# A nanobody against a bacterial rhodanese-related sulfurtransferase

The binder covers a patch of β-sheet and neighbouring loops on a bacterial rhodanese-related sulfurtransferase, where a tryptophan and small hydrophobic side chains lie among charged ones.

Target: MDVLDRIQAWHKAQCERGRDLSLGVKIETLKDAPGWNVHIDLAGTPLSGLTLAPYKEGATDKDWLAYRIREDRFEGVGDPTKLHALLYAFLDLAERTMKEQKRLERK

Starting nanobody: EVQLVESGGGVVQPGGSLRLSCAASGFTFSSYDMEWVRQAPGKGPEWVSSINQNGSFKLYADSVKGRFTISRDNSKNTLYLQMNSLRPEDTALYYCARGNDFIPFRLLFKFEYSSQGTLVTVSS

In silico complex, binder last:
Amino acid sequence: MDVLDRIQAWHKAQCERGRDLSLGVKIETLKDAPGWNVHIDLAGTPLSGLTLAPYKEGATDKDWLAYRIREDRFEGVGDPTKLHALLYAFLDLAERTMKEQKRLERK
Amino acid sequence: EVQLVESGGGVVQPGGSLRLSCAASGFTFSSYDMEWVRQAPGKGPEWVSSINQNGSFKLYADSVKGRFTISRDNSKNTLYLQMNSLRPEDTALYYCARGNDFIPFRLLFKFEYSSQGTLVTVSS
């Protein structure tokens, strides 16, 4: 399934929960270096309250990414080739978290 | 009260080596990513390398990868840069700085932790 389809489905599902309309997904380019800046608000979502220590990956200024969760926000940054990887990392985490919550509710 | 003091610069021939040190005080050194930045005559600052808090993750400018090694000793509050196979284009004033907790390149636009730096001159 395409990453664009999955991030769209994520946002639609959170809207159906009656979230504050000022909360959402922001994808923009970095101003101080070549790259992407992805911010996804988590308040009022199944991921609210989750924390994730900074994860960093790469070797040079042309091949790097990082992401973390703090203060009810997923923050992802990376070089110009990393947008798909950043969105995929978020979606994988979100979908796995939601599946585990459903599993615990059945118990 | 944050202080960073660089040392170890000098004049070397192409192909030579130098080891830079940065003594840190006035903050909890082990809680910060650290970076090296350099500025060649007539040019803007250029990010060189970053190291995370415990030294497990290191990142290098493509121009120095394989020749420079960043390291830290948190027990001595000291940051290091081992520079091997030096080239004339490595000639610059070298500074250390506290890194962005997340994005290494933002340091270049917030270079407010400036110190004296240490001069490296590579010439034949």
């Amino acid at each position: 399934m395409d990453v664009l389809d999955r991030i769209q489905a994520w946002h639609k599902a959170q809207c159906e929960r009656g979230r504050d309309l000022s909360l959402g997904v922001k994808i923009e380019t970095l101003k101080d270096a070549p790259g992407w800046n992805v911010h996804i608000d988590l308040a009022g979502t199944p991921l609210s309250g989750l924390t994730l220590a900074p994860y960093k990956e790469g070797a040079t200024d042309k091949d790097w990414l990082a992401y973390r969760i703090r203060e009810d926000r997923f923050e992802g940054v990376g070089d110009p080739t990393k947008l798909h990887a950043l969105l995929y990392a978020f979606l994988d985490l979100a979908e796995r978290t939601m599946k585990e919550q459903k599993r615990l509710e059945r118990k | 009260e944050v202080q960073l003091v660089e040392s170890g610069g000098g004049v070397v021939q192409p192909g030579g080596s130098l080891r830079l040190s940065c003594a840190a005080s006035g903050f909890t050194f082990s809680s910060y990513d650290m970076e090296w930045v350099r500025q060649a005559p007539g040019k803007g600052p250029e990010w060189v390398s970053s190291i995370n808090q415990n030294g497990s993750f290191k990142l290098y400018a493509d121009s120095v990868k394989g020749r420079f090694t960043i390291s830290r000793d948190n027990s001595k509050n000291t940051l290091y840069l081992q520079m091997n196979s030096l080239r004339p284009e490595d000639t610059a004033l070298y500074y250390c700085a506290r890194g962005n907790d997340f994005i290494p390149f933002r340091l270049l636009f917030k270079f407010e932790y400036s110190s004296q730096g240490t001069l490296v001159t590579v010439s034949s």

Numbering runs sequentially along each chain, not by an antibody scheme. At the start, the binder's CDR2 region follows the target strand from K56 to T60, while CDR3 reaches across target W64, A66 and V77 to the loop carrying D32. All structures and outcomes here are computed rather than measured, with each change judged from its predicted interface.

## Round 1: K58R/L107A

Carrying K58R/L107A, the nanobody is predicted to bind more strongly than the start, and it becomes the running best. Binder residue 58 only grazes target G58 either way, and neither leucine nor alanine at 107 makes a lasting contact. The benefit may be indirect, since binder R106 gains a salt bridge to target D32.

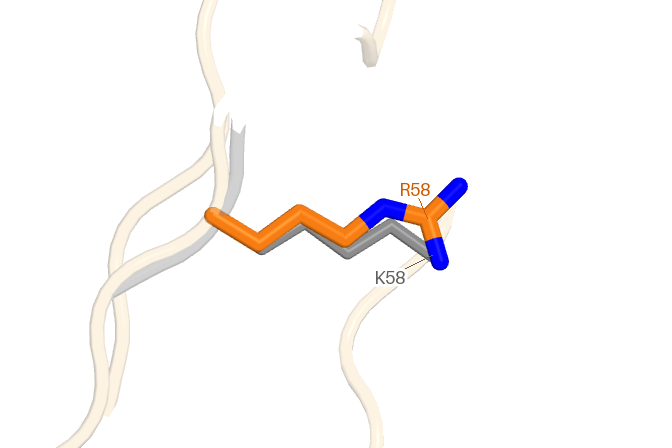
K58R, with the old side chain gray and the new one orange; target residues, blue in close-ups, are too distant to appear here. These views use one predicted model apiece and draw its polar contacts as dashes; the text goes by what most predictions agree on, which may be fewer bonds.

## Round 2: N52Y/F102Y

The bottom line on N52Y/F102Y is far poorer predicted binding. Binder N52 only brushes target K56, whereas F102 lies against target A66, Y67, R68, E75 and V77. The variant cannot be placed reliably, so either the added bulk at 52 or the hydroxyl at 102 could be responsible.

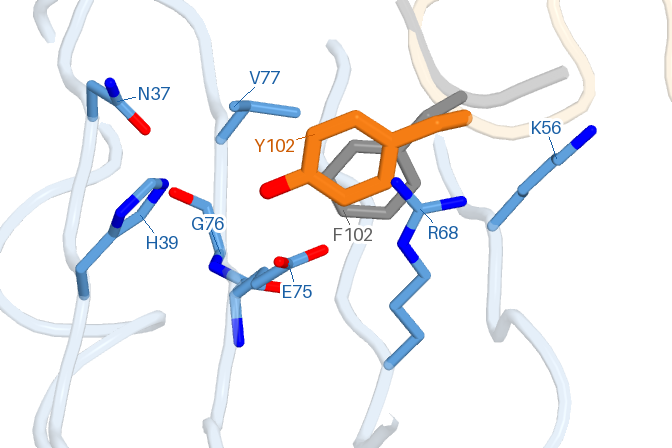
F102Y, with target residues including R68, E75, G76 and V77.

## Round 3: F57M/F105T

For F57M/F105T, the computed verdict is a large loss. Binder F57 rests along target K56, E57 and G58, and binder F105 against target A33, D61 and W64. Removing both rings plausibly costs too much packing, and no convincing binding mode emerges.

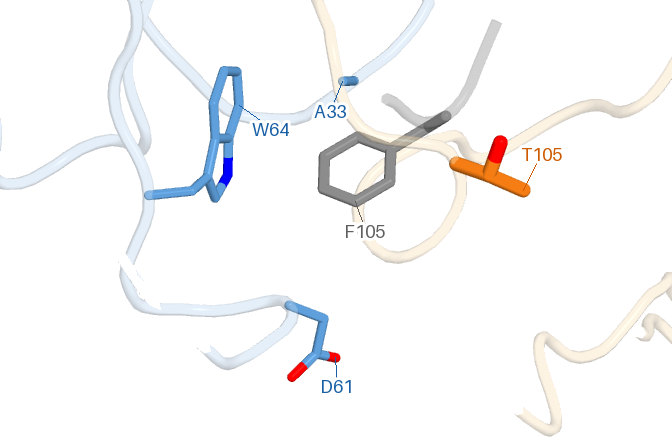
F105T beside target A33, D61 and W64.

## Round 4: F57Y/F109G

With F57Y/F109G, the nanobody is expected to bind more weakly than the running best. Tyrosine adds a hydroxyl to the ring lying on the target strand, and glycine removes the side chain that meets target D32. The variant's placement is too uncertain to show which matters.

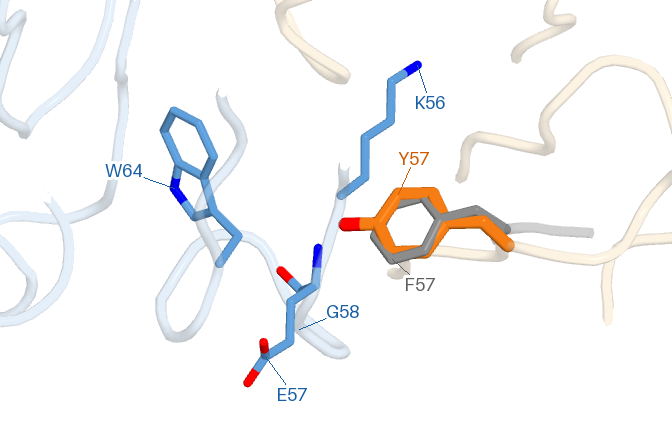
F57Y near target K56, E57, G58 and W64.

## Round 5: N100D/F109K

N100D/F109K comes out with improved predicted binding, and both replacements are carried forward. Binder N100 has no stable partner, while D100 just reaches target K56. Binder K109 lies against target D32, as the phenylalanine does. Each new charge sits near an opposite one, so electrostatics may help at either site.

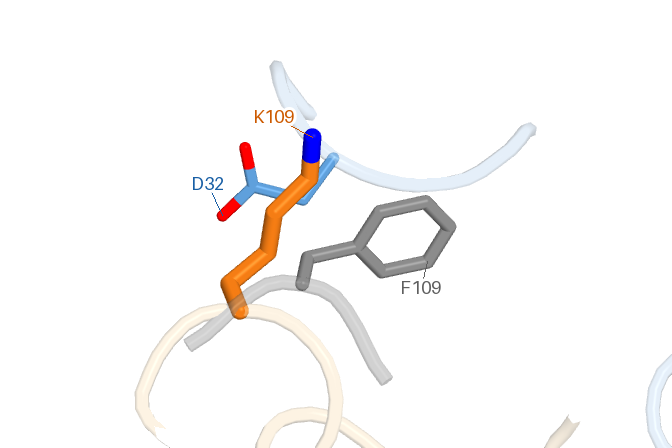
F109K next to target D32.

## Round 6: R58I/K109F

The modelled verdict on R58I/K109F is a loss. Isoleucine gives up a glancing contact with target G58, and phenylalanine touches target A33 as well as D32 but cannot complement the aspartate's charge. Elsewhere, binder F57 leaves target G58, binder L59 leaves target T60, and binder D62 loses its backbone hydrogen bond to target D61. That loosening may contribute, as may the removal of two positive charges.

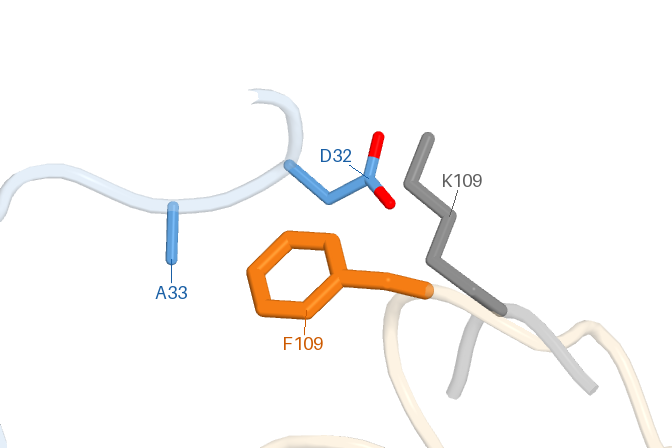
K109F with target D32 and A33.

## Round 7: L59F/D100L

Carrying L59F/D100L, the binder is predicted to be far weaker than the running best. Binder L59 fits against target G58, A59, T60 and W64, where a phenyl ring may be too bulky, and leucine at 100 removes the acid near target K56. Without a dependable pose, both explanations are tentative.

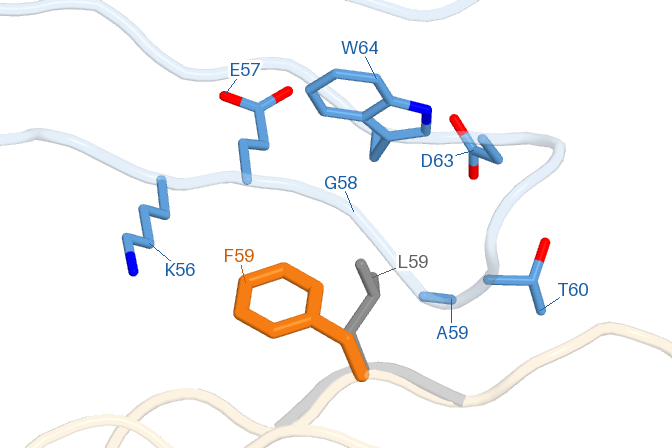
L59F laid onto the earlier design's pose, near target G58, A59, T60 and W64.

## Round 8: F57M/P104E

The upshot of F57M/P104E is much poorer predicted binding. Methionine replaces the flat ring on target K56 to G58, while glutamate replaces a proline that touches target W64 and probably stiffens CDR3. The variant finds no clear docking position, and either change could explain that.

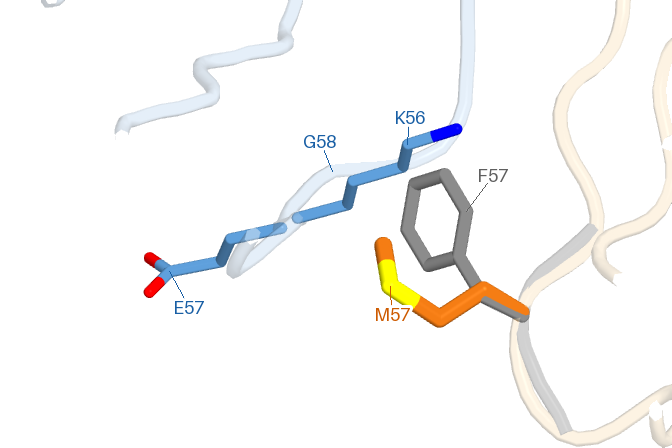
F57M superposed on the earlier design's pose, with target K56, E57 and G58.

## Round 9: F57N/R58I

F57N/R58I registers as a large computed loss. Asparagine offers the target strand much less surface than binder F57 does, and isoleucine removes an arginine that only skims target G58. The earlier contacts point toward the ring, but there is no trustworthy pose, and R58I also features in the loss in round 6.

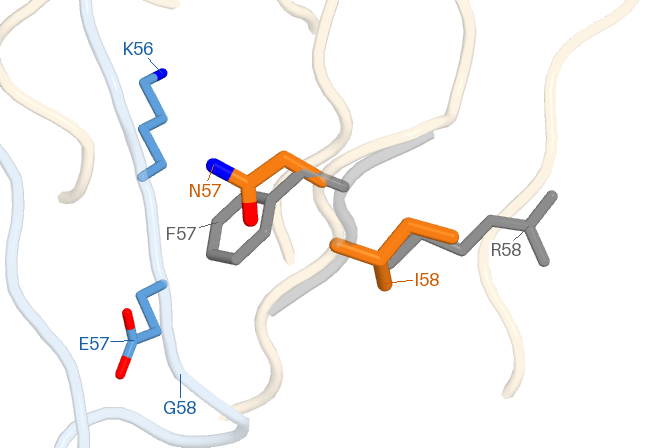
F57N/R58I laid onto the earlier design's pose, beside target K56, E57 and G58.

## Round 10: F105G/R106P

With F105G/R106P, the nanobody is predicted to bind far more strongly, and it becomes the running best. Glycine surrenders the contacts of binder F105 with target A33, D61 and W64. Proline takes over D61 and W64, replacing an arginine that by now only grazes target D32.

Binder A107 also reaches target W64, binder P104 gains target A66, and the backbone hydrogen bond to target K56 passes from binder D101 to D100. Binder L59 releases target T60 and W64. A flexible glycine beside a rigid proline plausibly lets CDR3 settle better around the tryptophan, though the credit belongs to the pair.

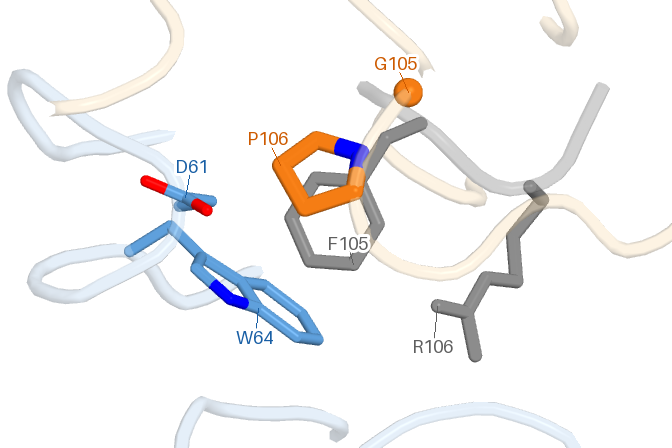
F105G/R106P at target D61 and W64, with the old binder laid onto the new pose.

## Round 11: F102Y/P106R

The bottom line on F102Y/P106R is far poorer modelled binding. Tyrosine keeps most of the phenylalanine's contacts and adds hydrogen bonds to the backbone of target E75 and G76. Arginine trades target D61 and W64 for a salt bridge with D32, while binder P104 and A107 come away from target A66 and W64, respectively. The new polar contacts apparently fail to repay the lost packing.

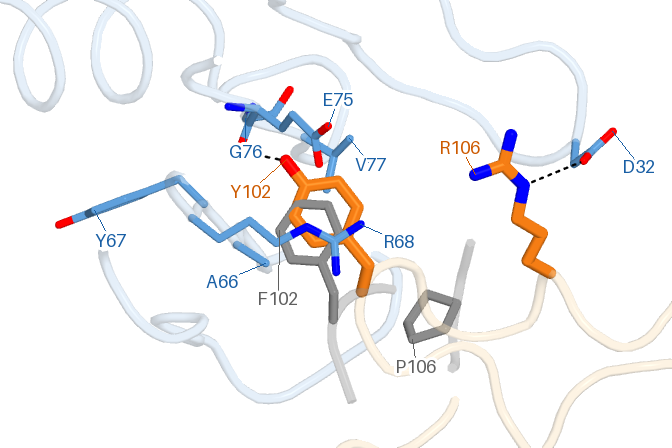
F102Y/P106R, with target residues including D32, R68, E75 and G76.

## Round 12: L59T/F102K

For L59T/F102K, the predicted verdict is a heavy loss. Threonine shortens the side chain covering target G58 and A59. Lysine replaces the ring spanning target P54, A66, Y67, R68 and E75, and its charge may sit badly beside that alanine and arginine. No reliable complex is available to check this.

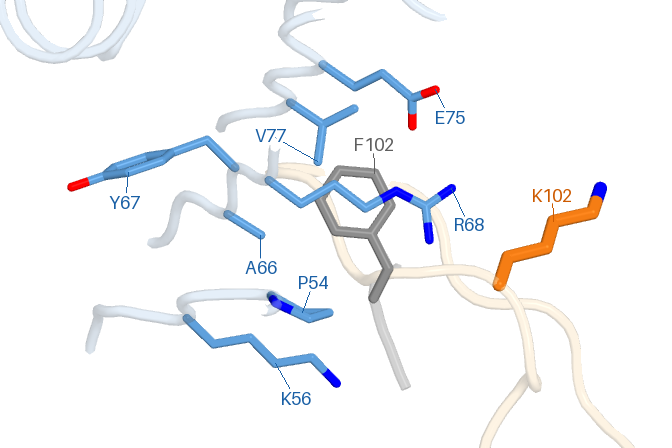
F102K superposed on the earlier design's pose, near target P54, A66, R68 and E75.

## Round 13: F57Y/P106Q

Carrying F57Y/P106Q, the binder is expected to be weaker than the running best. Tyrosine stays on target K56 and E57 and hydrogen bonds to the backbone of E57 and G58. Glutamine makes no persistent contact where proline covers target D61 and W64, and binder P104 loses target A66. Poorer CDR3 packing is a reasonable explanation, although the tyrosine may contribute.

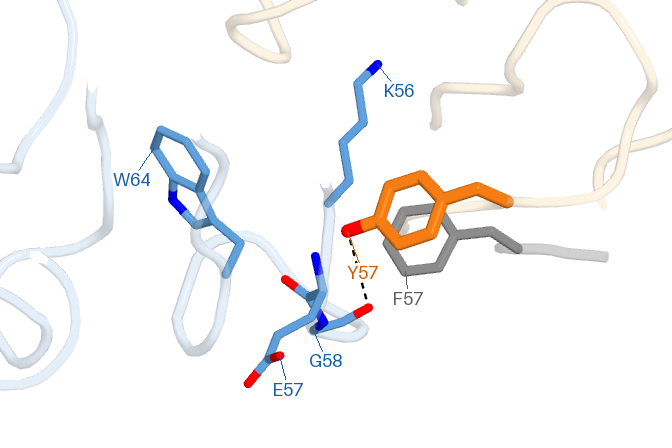
F57Y alongside target K56, E57, G58 and W64.

## Round 14: F57S/F102L

F57S/F102L comes out with poorer predicted binding. Serine loses the ring's hold on the target strand, while leucine still meets target A66, R68 and E75. The pose shifts, bringing binder I103 onto target L30 and W64, but separating binder W47 from target D61 and breaking the backbone pairing of binder Y60 with target A59. This suggests that F57 helps keep the binder aligned along the strand.

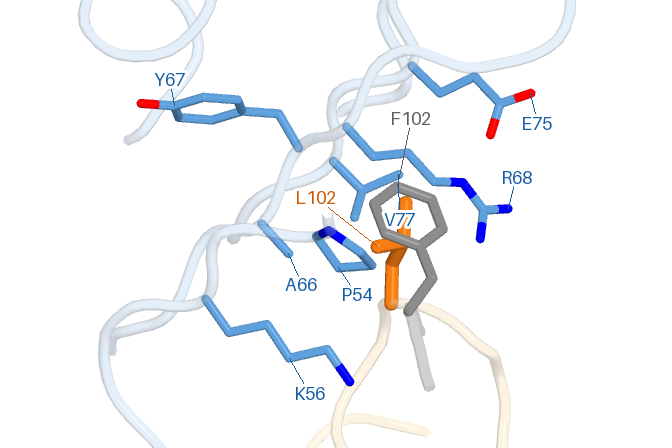
F102L among target residues including A66, R68, E75 and V77.

## Round 15: D101Q/P106Y

The computed verdict on D101Q/P106Y is a large loss. Glutamine makes a backbone hydrogen bond to target K56 as binder D100 loses its own, and removes a negative charge near target K56 and R68. Tyrosine leaves the proline's site on target D61 and W64 and merely brushes D32. Binder I103 and P104 also lose target V77 and A66, respectively, so both charge and packing may be involved.

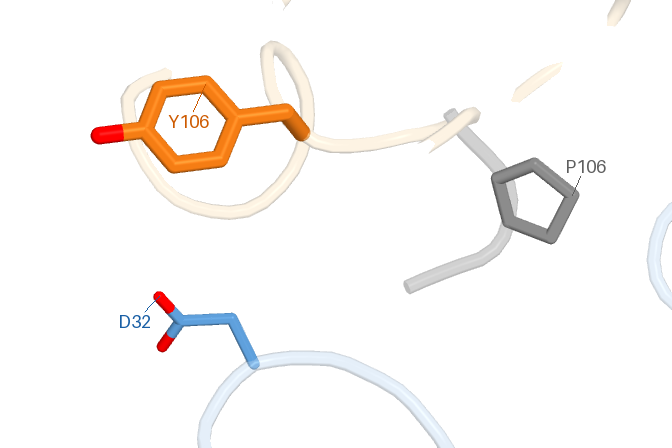
P106Y near target D32, with the old binder laid onto the new pose.

## Round 16: F102L/P106F

With F102L/P106F, predicted binding is about the same as for the running best, which stays in place. Leucine retains target A66, Y67, R68 and E75, losing only P54. Phenylalanine at 106 keeps target D61 and W64 and adds A33. Binder P104 leaves target A66, but binder L59 regains target T60 and W64, so the exchanges may roughly balance.

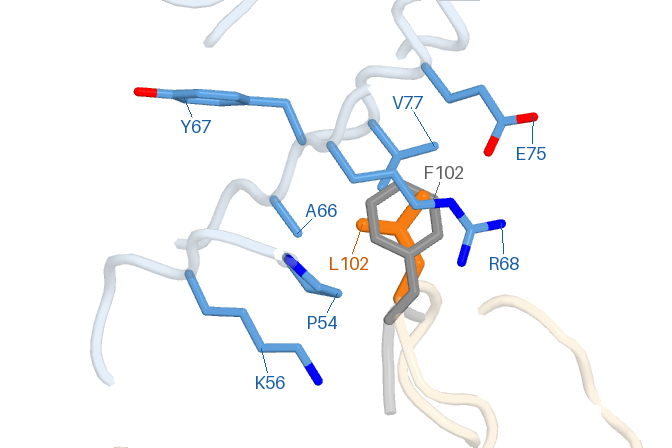
F102L with target residues including P54, A66, Y67, R68 and E75.

## The best design and what this target wants

The round 10 design ranks highest, carrying K58R/N100D/F105G/R106P/L107A/F109K relative to the start. Its predicted binding is far better than the start's, and its interface is modelled with moderate confidence.

Final nanobody: EVQLVESGGGVVQPGGSLRLSCAASGFTFSSYDMEWVRQAPGKGPEWVSSINQNGSFRLYADSVKGRFTISRDNSKNTLYLQMNSLRPEDTALYYCARGDDFIPGPALKKFEYSSQGTLVTVSS

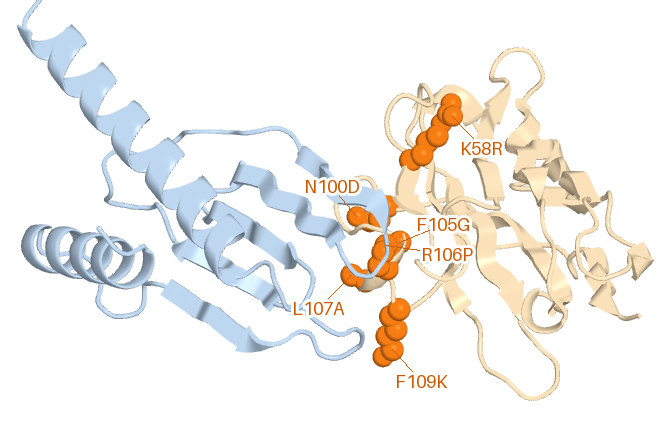
The whole final complex, target pale blue and binder pale orange, with side chains that differ from the start as orange spheres.

Because the replacements come in pairs, preferences at single positions are inferences. Along the target strand from K56 to T60, the predictions favor phenylalanine at binder position 57 and leucine at 59, with the backbone of binder Y60 paired to target A59. Over target A66, Y67 and R68, they favor a nonpolar side chain at binder position 102: phenylalanine, or leucine in at least one combination.

At target D61 and W64, they favor nonpolar cover from CDR3, provided by binder P106 alongside P104, G105 and A107. Phenylalanine at 106 does about as well when paired with L102. Around this core they favor complementary charges, with binder D33 and D100 near target K56 and binder K109 against target D32.

The variants to avoid, by these predictions, are those that give up binder F57 or put polar groups at 102 or 106, even a tyrosine hydroxyl. An added hydrogen bond or salt bridge appears to be a poor trade for close packing on this surface.